Researcher: The site on this DUF1918 domain-containing protein from Actinomycetes mixes greasy strand residues with charged side chains and proline-rich loops. How does an antibody Fv satisfy such different chemistries at once?

The target sequence is: MNAHRGDEILLQPPGAGHPVRDGEVIGVDDPDGFPPYLVRWSDGRTTLLYPGPDAQVKHLHGCGSPPDPTQD

The starting Fv, numbered sequentially along each chain, is: VH: QVQLQQPGAELVKPGASVKMSCKASGYTVTDHALTWVKQRPGQGLEWIGDIVTVDGITNYNEKFKSKATLTVDTSSSTAYMQLRSLTSEDSAVYYCAREGPSYGGESVGLDYWGQGTSVTVSS VL: DIVLTQSPVSLAVSLGQRATISCRASESADKYGYDTMYWYQQKPGQAPKLLIYRASNLASGIPARFSGSGSRTDFTLTIHPVEADDVATYYCQQYYEIPITFGGGTKLEIK

Modelled complex:
């Protein structure tokens, strides 16, 4: 998984009825975008994320751009 | 080997400010947020807030937003909490604790704690 | 704010027996499908120590006689068999939303 500052992280746990957790990557130490990622979540928390199989990255078209419609 | 070193005690006067340190060692300090917790004598635990060490971004408990300021100096691996306008209600033990990593969803919690700084506010 | 209510406030348990400590949250603690309940042990004069994360997972170095269970609003810490080293106060903690809150604590004594 590769992500850079400004990308969106989505966590979709297995199981019906759970909301998707979404956040913005605000820090990545690795220049090639390898984990972990510092993520600011929409609920106001900021965590250092080692992404698991429930994680997806949406790469934005430049900073603050909407997600790529062909991916979702 | 992960350690969070805090000074043991601070004696301060009402109305003054105190700034206490939390020196991290044994891990990469910019990989983890640091949390501050208050415990008054004979009382439970109260979350003050946390600081993301790589960029200094903070989350505060609203109750403490006018009382506490969290900062970090990454070059010395040291976080700080300043308490202002001290009253007897601020006499407590103050802990710093490391937020463990998040794997696949949520954090493993506060996995390492300092031994606490006892603040006594007296005239 | 999510209020965590622990019961009992204190208990005395014979060595080798089972101790059961309850934590009830005022709101469900499972947003995004993850339980965000944590348990800490605090011995007199010491910092808290993490025992259980995400309701039921043992923290590193914690003996298997500690276990956590429950979901949503009702969570339980179980110690079996109780040993003398377990004399402490136990706190639950939610990490579901800011402000992060702790339960009021449960003191365990040996009778």
């Amino acid at each position: 998984m590769n992500a850079h500052r400004g990308d969106e992280i989505l966590l979709q746990p297995p199981g019906a009825g759970h909301p998707v957790r979404d956040g913005e990557v605000i820090g990545v130490d690795d220049p090639d975008g390898f984990p972990p990622y510092l993520v600011r979540w929409s609920d106001g928390r900021t965590t250092l994320l080692y992404p698991g199989p429930d994680a997806q990255v949406k790469h934005l078209h430049g900073c603050g751009s909407p997600p790529d419609p062909t991916q979702d | 080997q992960v350690q969070l070193q805090q000074p043991g005690a601070e004696l301060v006067k009402p109305g003054a400010s105190v700034k206490m340190s939390c020196k991290a060692s044994g891990y990469t300090v910019t990989d983890h947020a640091l949390t501050w917790v208050k415990q008054r004598p004979g009382q439970g635990l109260e979350w003050i807030g946390d600081i993301v060490t790589v960029d200094g971004i903070t989350n505060y408990n609203e109750k403490f937003k006018s009382k506490a300021t969290l900062t970090v100096d990454t070059s010395s691996s040291t976080a700080y909490m300043q308490l202002r306008s001290l009253t007897s209600e601020d006499s407590a033990v103050y802990y710093c604790a490391r937020e463990g990593p998040s794997y696949g969803g949520e954090s493993v919690g506060l996995d390492y704690w300092g031994q606490g700084t006892s603040v006594t506010v007296s005239s | 704010d999510i209020v965590l209510t622990q019961s009992p406030v204190s208990l005395a348990v014979s060595l080798g027996q089972r101790a059961t400590i309850s934590c009830r949250a005022s709101e469900s603690a499972d947003k995004y499908g993850y339980d965000t309940m944590y348990w800490y042990q605090q011995k007199p004069g010491q910092a808290p120590k993490l025992l259980i994360y995400r309701a039921s997972n043992l923290a590193s170095g914690i003996p298997a006689r500690f276990s956590g269970s429950g979901s949503r609003t009702d969570f339980t810490l179980t110690i079996h068999p109780v040993e003398a080293d377990d004399v402490a106060t136990y706190y639950c903690q939610q990490y579901y939303e800011i402000p992060i809150t702790f339960g009021g604590g449960t003191k365990l004594e040996i009778k």

Modeller: All structures and binding effects here are computed estimates that await experimental confirmation. Initially, heavy-chain CDR-H3 pairs its backbone with target L48 and Y50, while light-chain CDR-L1 covers target H18 to R21.

Researcher: Do heavy-chain D55E and light-chain I98A improve complementarity?

Modeller: No, predicted binding is about the same, so neither is kept. D55 skims target I26, L38 and R40, whereas the longer glutamate rests on L38. Alanine loses I98's contact with target R45, and light-chain Y34 gains packing on target D54. These changes may cancel.

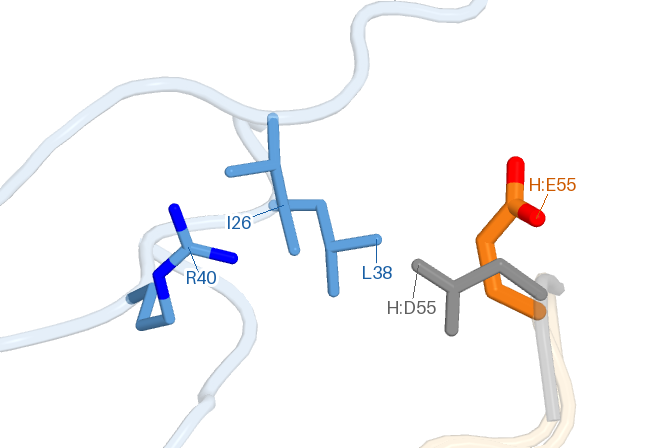
Heavy-chain D55E near target I26, L38 and R40, with the old side chain gray, the new orange and the target blue. Throughout, dashed lines are the polar contacts of just the one model drawn; only those that persist from model to model count as bonds in the text.

Researcher: Would ordering light-chain E97S give me a better binder?

Modeller: Yes, a better predicted binder, and it becomes the baseline. This CDR-L3 mutation removes a negative charge, but neither residue touches the target consistently, so contacts don't explain the gain.

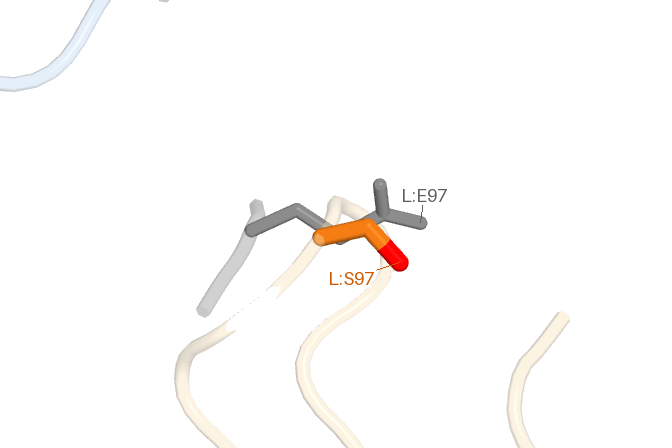
Light-chain E97S, with no target residue close enough to draw.

Researcher: Is heavy-chain S102R with light-chain G33M an improvement or a regression?

Modeller: A large predicted regression. S102 pairs its backbone with target L48 and Y50, hydrogen-bonds to T47 and touches L49; G33's backbone bonds to target H18. The variant has no reliable placement, perhaps because these close approaches leave little room for long side chains.

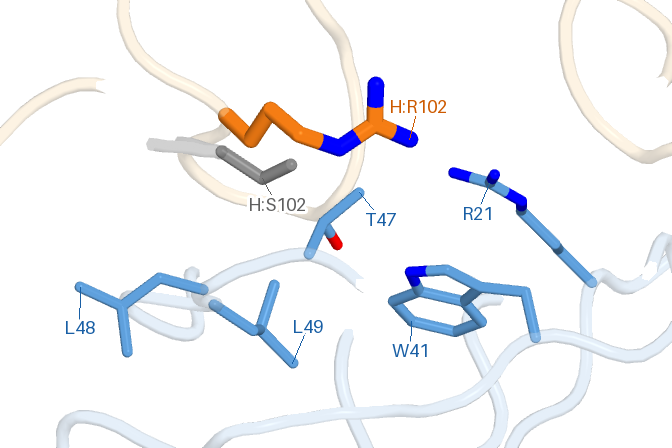
Heavy-chain S102R near target R21, T47, L48 and L49.

Researcher: My colleague thinks heavy-chain P101G weakens binding. Is that true?

Modeller: Yes, the predictions strongly agree. P101 lies against target Y50, and with glycine the binding mode becomes uncertain. Proline probably supplies both a nonpolar surface and stiffness beside the paired backbone.

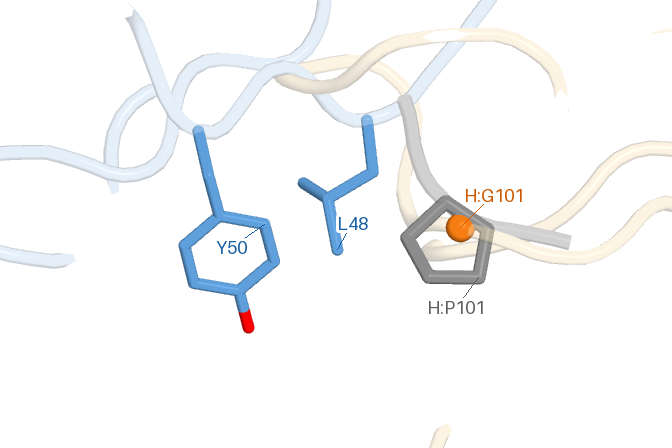
Heavy-chain P101G overlaid on the earlier pose, near target L48 and Y50.

Researcher: Do heavy-chain S107K and light-chain Y34N improve the fit?

Modeller: No, predicted binding worsens sharply, with no dependable pose. S107 only brushes target T47, but Y34 contacts target P13 and hydrogen-bonds to D54. Losing that ring could hurt, as could adding lysine to an arginine-rich site.

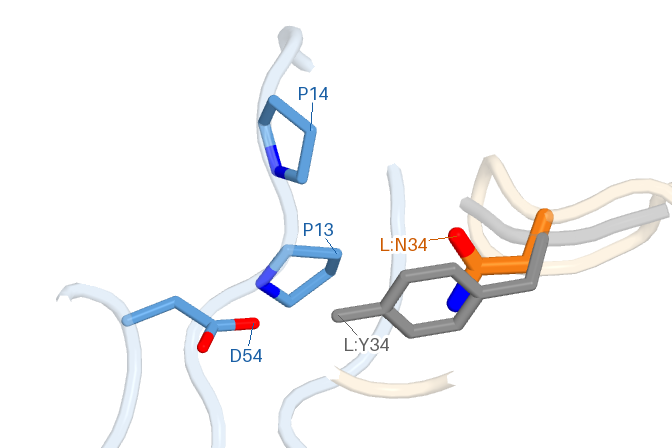
Light-chain Y34N overlaid on the earlier pose, near target P13, P14 and D54.

Researcher: Should I order heavy-chain G104N?

Modeller: No, it is a worse predicted binder, and its position is uncertain. G104 grazes target L11, L49, Y50, G52 and D54. This stretch of CDR-H3 may need glycine's small size or backbone freedom.

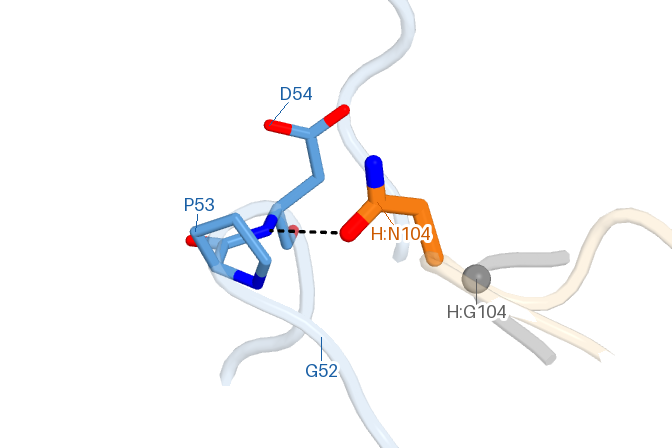
Heavy-chain G104N near target G52, P53 and D54.

Researcher: Are heavy-chain A33D and P101I a step forward or back?

Modeller: A long step back in the predictions, without a trustworthy pose. Aspartate adds charge where A33 skims target T46. Isoleucine is nonpolar but lacks the backbone constraint of the proline against target Y50. Either could be responsible.

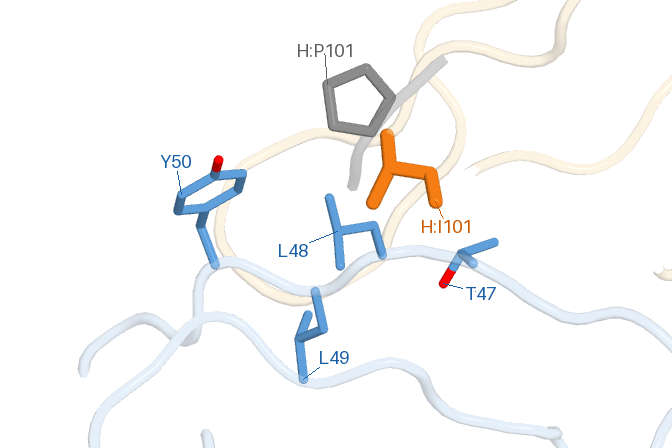
Heavy-chain P101I overlaid on the earlier pose, near target T47 to Y50.

Researcher: My colleague expects poorer binding from heavy-chain G104K with light-chain G33S. Do you?

Modeller: Yes, much poorer, and the modelled arrangement is unclear. Both glycines gain side chains, one near target Y50, the other where the backbone bonds to target H18. That fits a preference for glycine at 104, though the mutations aren't separated.

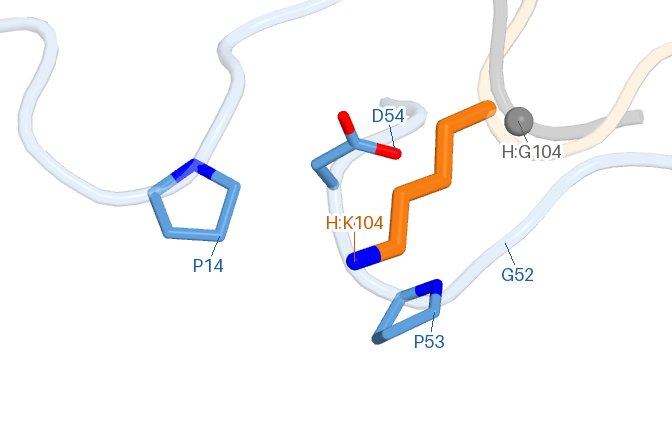
Heavy-chain G104K near target P14, G52, P53 and D54.

Researcher: Do heavy-chain V52Y and D55S make CDR-H2 more complementary?

Modeller: No, predicted binding falls steeply, leaving no convincing pose. In the baseline, V52 sits on target T46 and D55 now forms a salt bridge with target R40. Tyrosine may be too bulky, and serine cannot supply the charge.

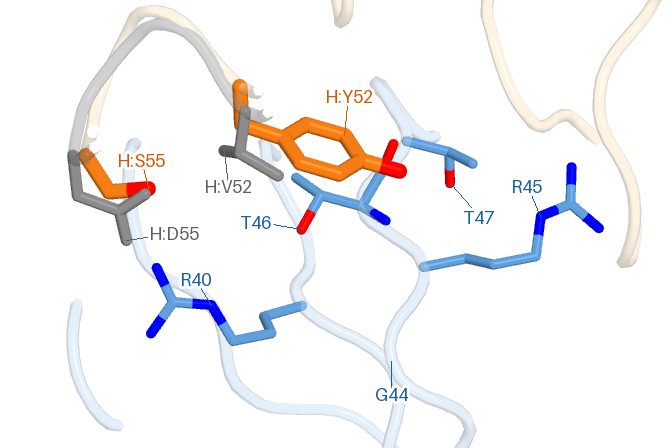
Heavy-chain V52Y and D55S overlaid on the earlier pose, near target R40 and G44 to T47.

Researcher: Would heavy-chain S102H with light-chain Y32F be a better order?

Modeller: No, a much worse predicted binder, with uncertain placement. Histidine may crowd the backbone pairing at target L48 and Y50. Phenylalanine keeps the ring that covers target P19 to R21 in the baseline but drops its hydroxyl, so it could contribute too.

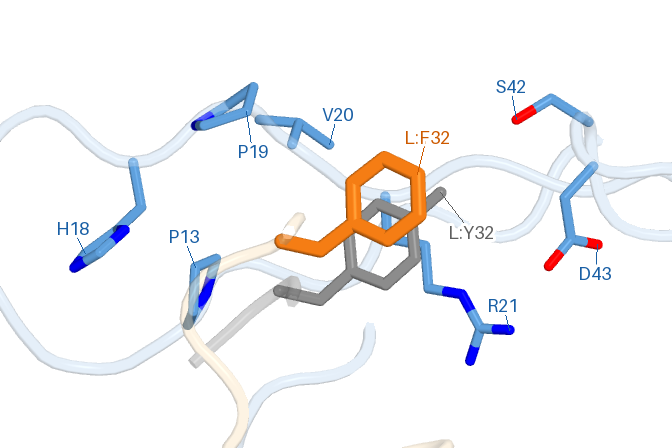
Light-chain Y32F near target H18 to R21 and D43.

Researcher: Is heavy-chain P101V with Y103K an improvement or a regression?

Modeller: A severe computed regression, with no settled pose. Both original rings lie against target Y50. Valine and lysine plausibly lose that fit, along with proline's rigidity.

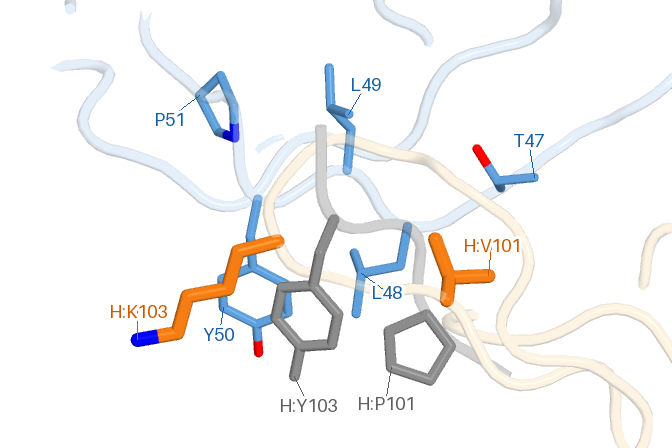
Heavy-chain P101V and Y103K overlaid on the earlier pose, near target T47 to P51.

Researcher: Is my colleague right that heavy-chain D55M with S107K binds more poorly?

Modeller: Yes, according to the prediction, which cannot place the variant confidently. Methionine cannot form D55's salt bridge with target R40, and lysine adds charge near target T47. Both make the binder more positive, which may suit this site poorly.

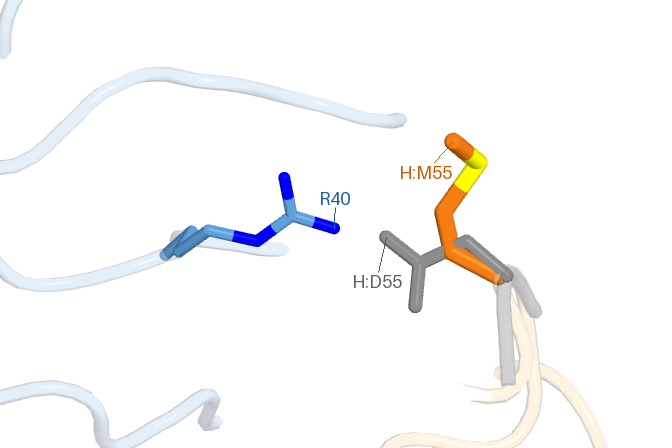
Heavy-chain D55M overlaid on the earlier pose, near target R40.

Researcher: Do heavy-chain D31L and light-chain D30E improve complementarity?

Modeller: Yes, predicted binding improves, and both enter the baseline. D31 touches target L48 but sits near the like-charged target D29. Leucine removes that likely repulsion and contacts G27, D29 and L48. Light-chain position 30 grazes target H18 either way, so leucine is the likelier cause. The gain comes despite losing the hydrogen bonds from heavy-chain S102 to target T47 and light-chain G33 to target H18, and despite light-chain K31 approaching target R21.

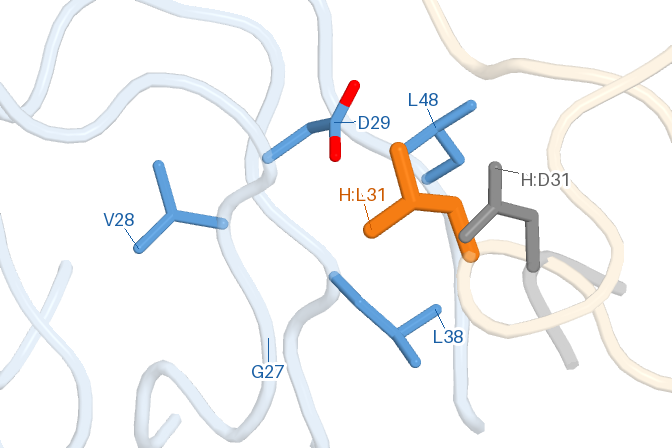
Heavy-chain D31L near target G27, D29, L38 and L48.

Researcher: Would heavy-chain S102F with Y103I give me a better binder?

Modeller: No, a far worse one in the predictions, without a credible pose. Phenylalanine adds bulk where S102 meets target L48 to Y50, and isoleucine removes the ring against Y50. Hydrophobicity alone seems insufficient here.

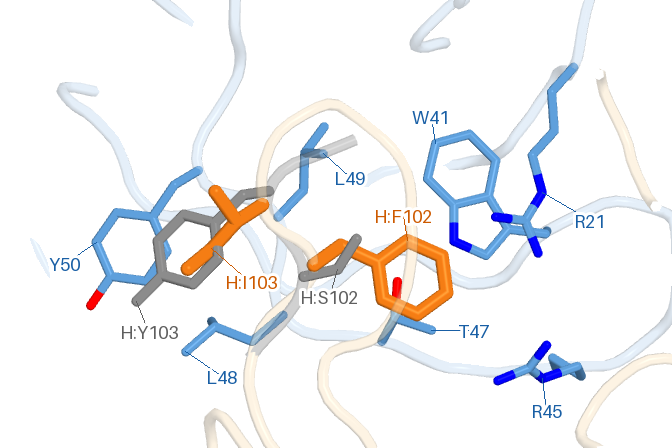
Heavy-chain S102F and Y103I near target R45 and T47 to Y50.

Researcher: Are light-chain Y95I and I98T an improvement or a regression?

Modeller: A predicted improvement, and both are kept. Y95 rests on target R45, which isoleucine only brushes; position 98 has no lasting contact before or after. Heavy-chain S107 gains a hydrogen bond to R45 and light-chain K31 meets target D43, while heavy-chain N59 loses its bond to target G44. The smaller side chains may let neighbours settle differently.

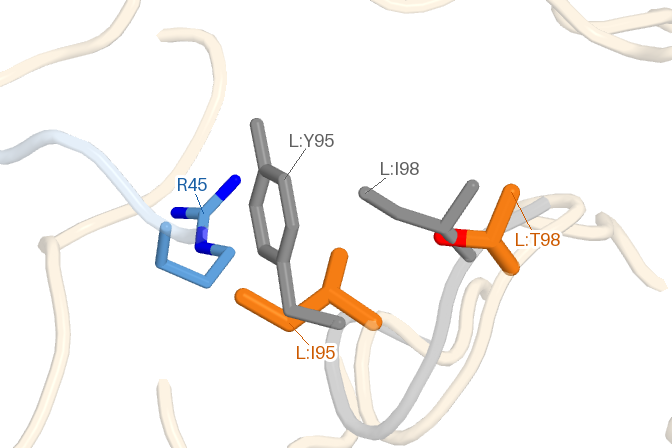
Light-chain Y95I and I98T near target R45.

Researcher: My colleague suspects heavy-chain V54I with light-chain P99T binds more poorly. Your opinion?

Modeller: No, it is predicted to bind more strongly and becomes the baseline. V54 touches target L38; isoleucine's extra carbon also reaches I26, suiting this greasy patch. Position 99 has no stable contact either way, yet light-chain I95 and T98 now rest on target R45 and G44, while heavy-chain S107 loses its R45 bond. Either mutation could contribute.

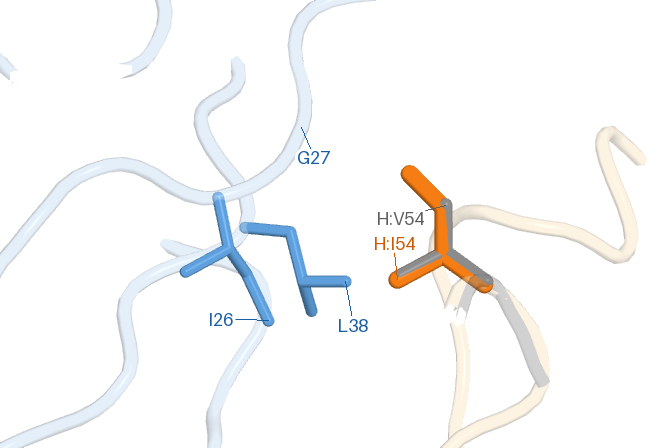
Heavy-chain V54I near target I26, G27 and L38.

Researcher: Do heavy-chain D55P and Y103W improve the fit?

Modeller: No, predicted binding worsens greatly. Tryptophan still contacts target Y50, but proline gives up the R40 salt bridge and merely skims target I26. Heavy-chain I54 loses target I26 and L38, and L31 loses G27, although V52 gains L38. Proline may distort CDR-H2, but tryptophan isn't cleared.

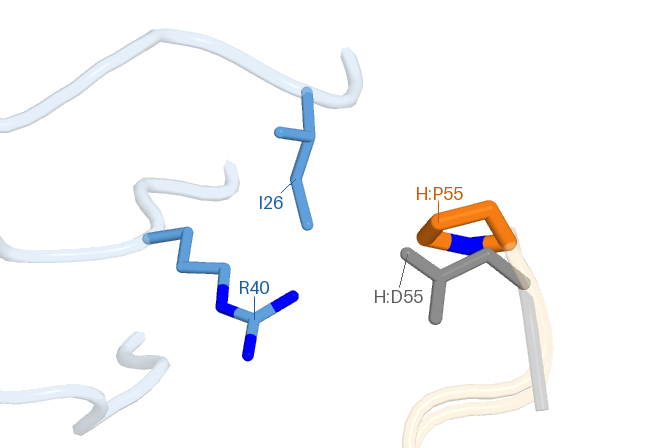
Heavy-chain D55P near target I26 and R40.

Researcher: Which design is best overall?

Modeller: The one carrying heavy-chain D31L and V54I with light-chain D30E, Y95I, E97S, I98T and P99T. It is predicted to bind far better than the start, with a confidently modelled interface.

Its sequence is: VH: QVQLQQPGAELVKPGASVKMSCKASGYTVTLHALTWVKQRPGQGLEWIGDIVTIDGITNYNEKFKSKATLTVDTSSSTAYMQLRSLTSEDSAVYYCAREGPSYGGESVGLDYWGQGTSVTVSS VL: DIVLTQSPVSLAVSLGQRATISCRASESAEKYGYDTMYWYQQKPGQAPKLLIYRASNLASGIPARFSGSGSRTDFTLTIHPVEADDVATYYCQQIYSTTITFGGGTKLEIK

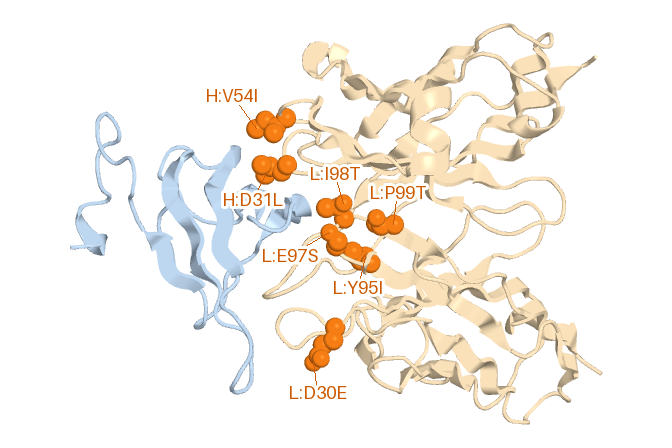
The final complex, target pale blue and binder pale orange, with side chains that differ from the start as orange spheres.

Researcher: What does this target want from a binder?

Modeller: The predictions favor preserving heavy-chain CDR-H3: proline at 101 and tyrosine at 103 against target Y50, small S102 pairing its backbone with L48 and Y50, and glycine at 104. They favor aliphatic heavy-chain residues on the strands, with L31 on target G27 and L48, V52 on T46, and I54 on I26 and L38.

Heavy-chain acids meet the target's arginines: D55 pairs with R40, E99 with R45, and E106 with R21 and R45, though only D55 is varied here. Light-chain Y32 covers target P19 to R21 and bonds to D43, Y34 rests on P14, and compact I95 and T98 fit against R45 and G44.

The predictions argue against an acid beside target D29, bulk at heavy-chain 102 or 104, replacing P101, and removing the charge facing R40. Most of these lessons come from paired mutations, so the evidence is most direct for P101 and G104.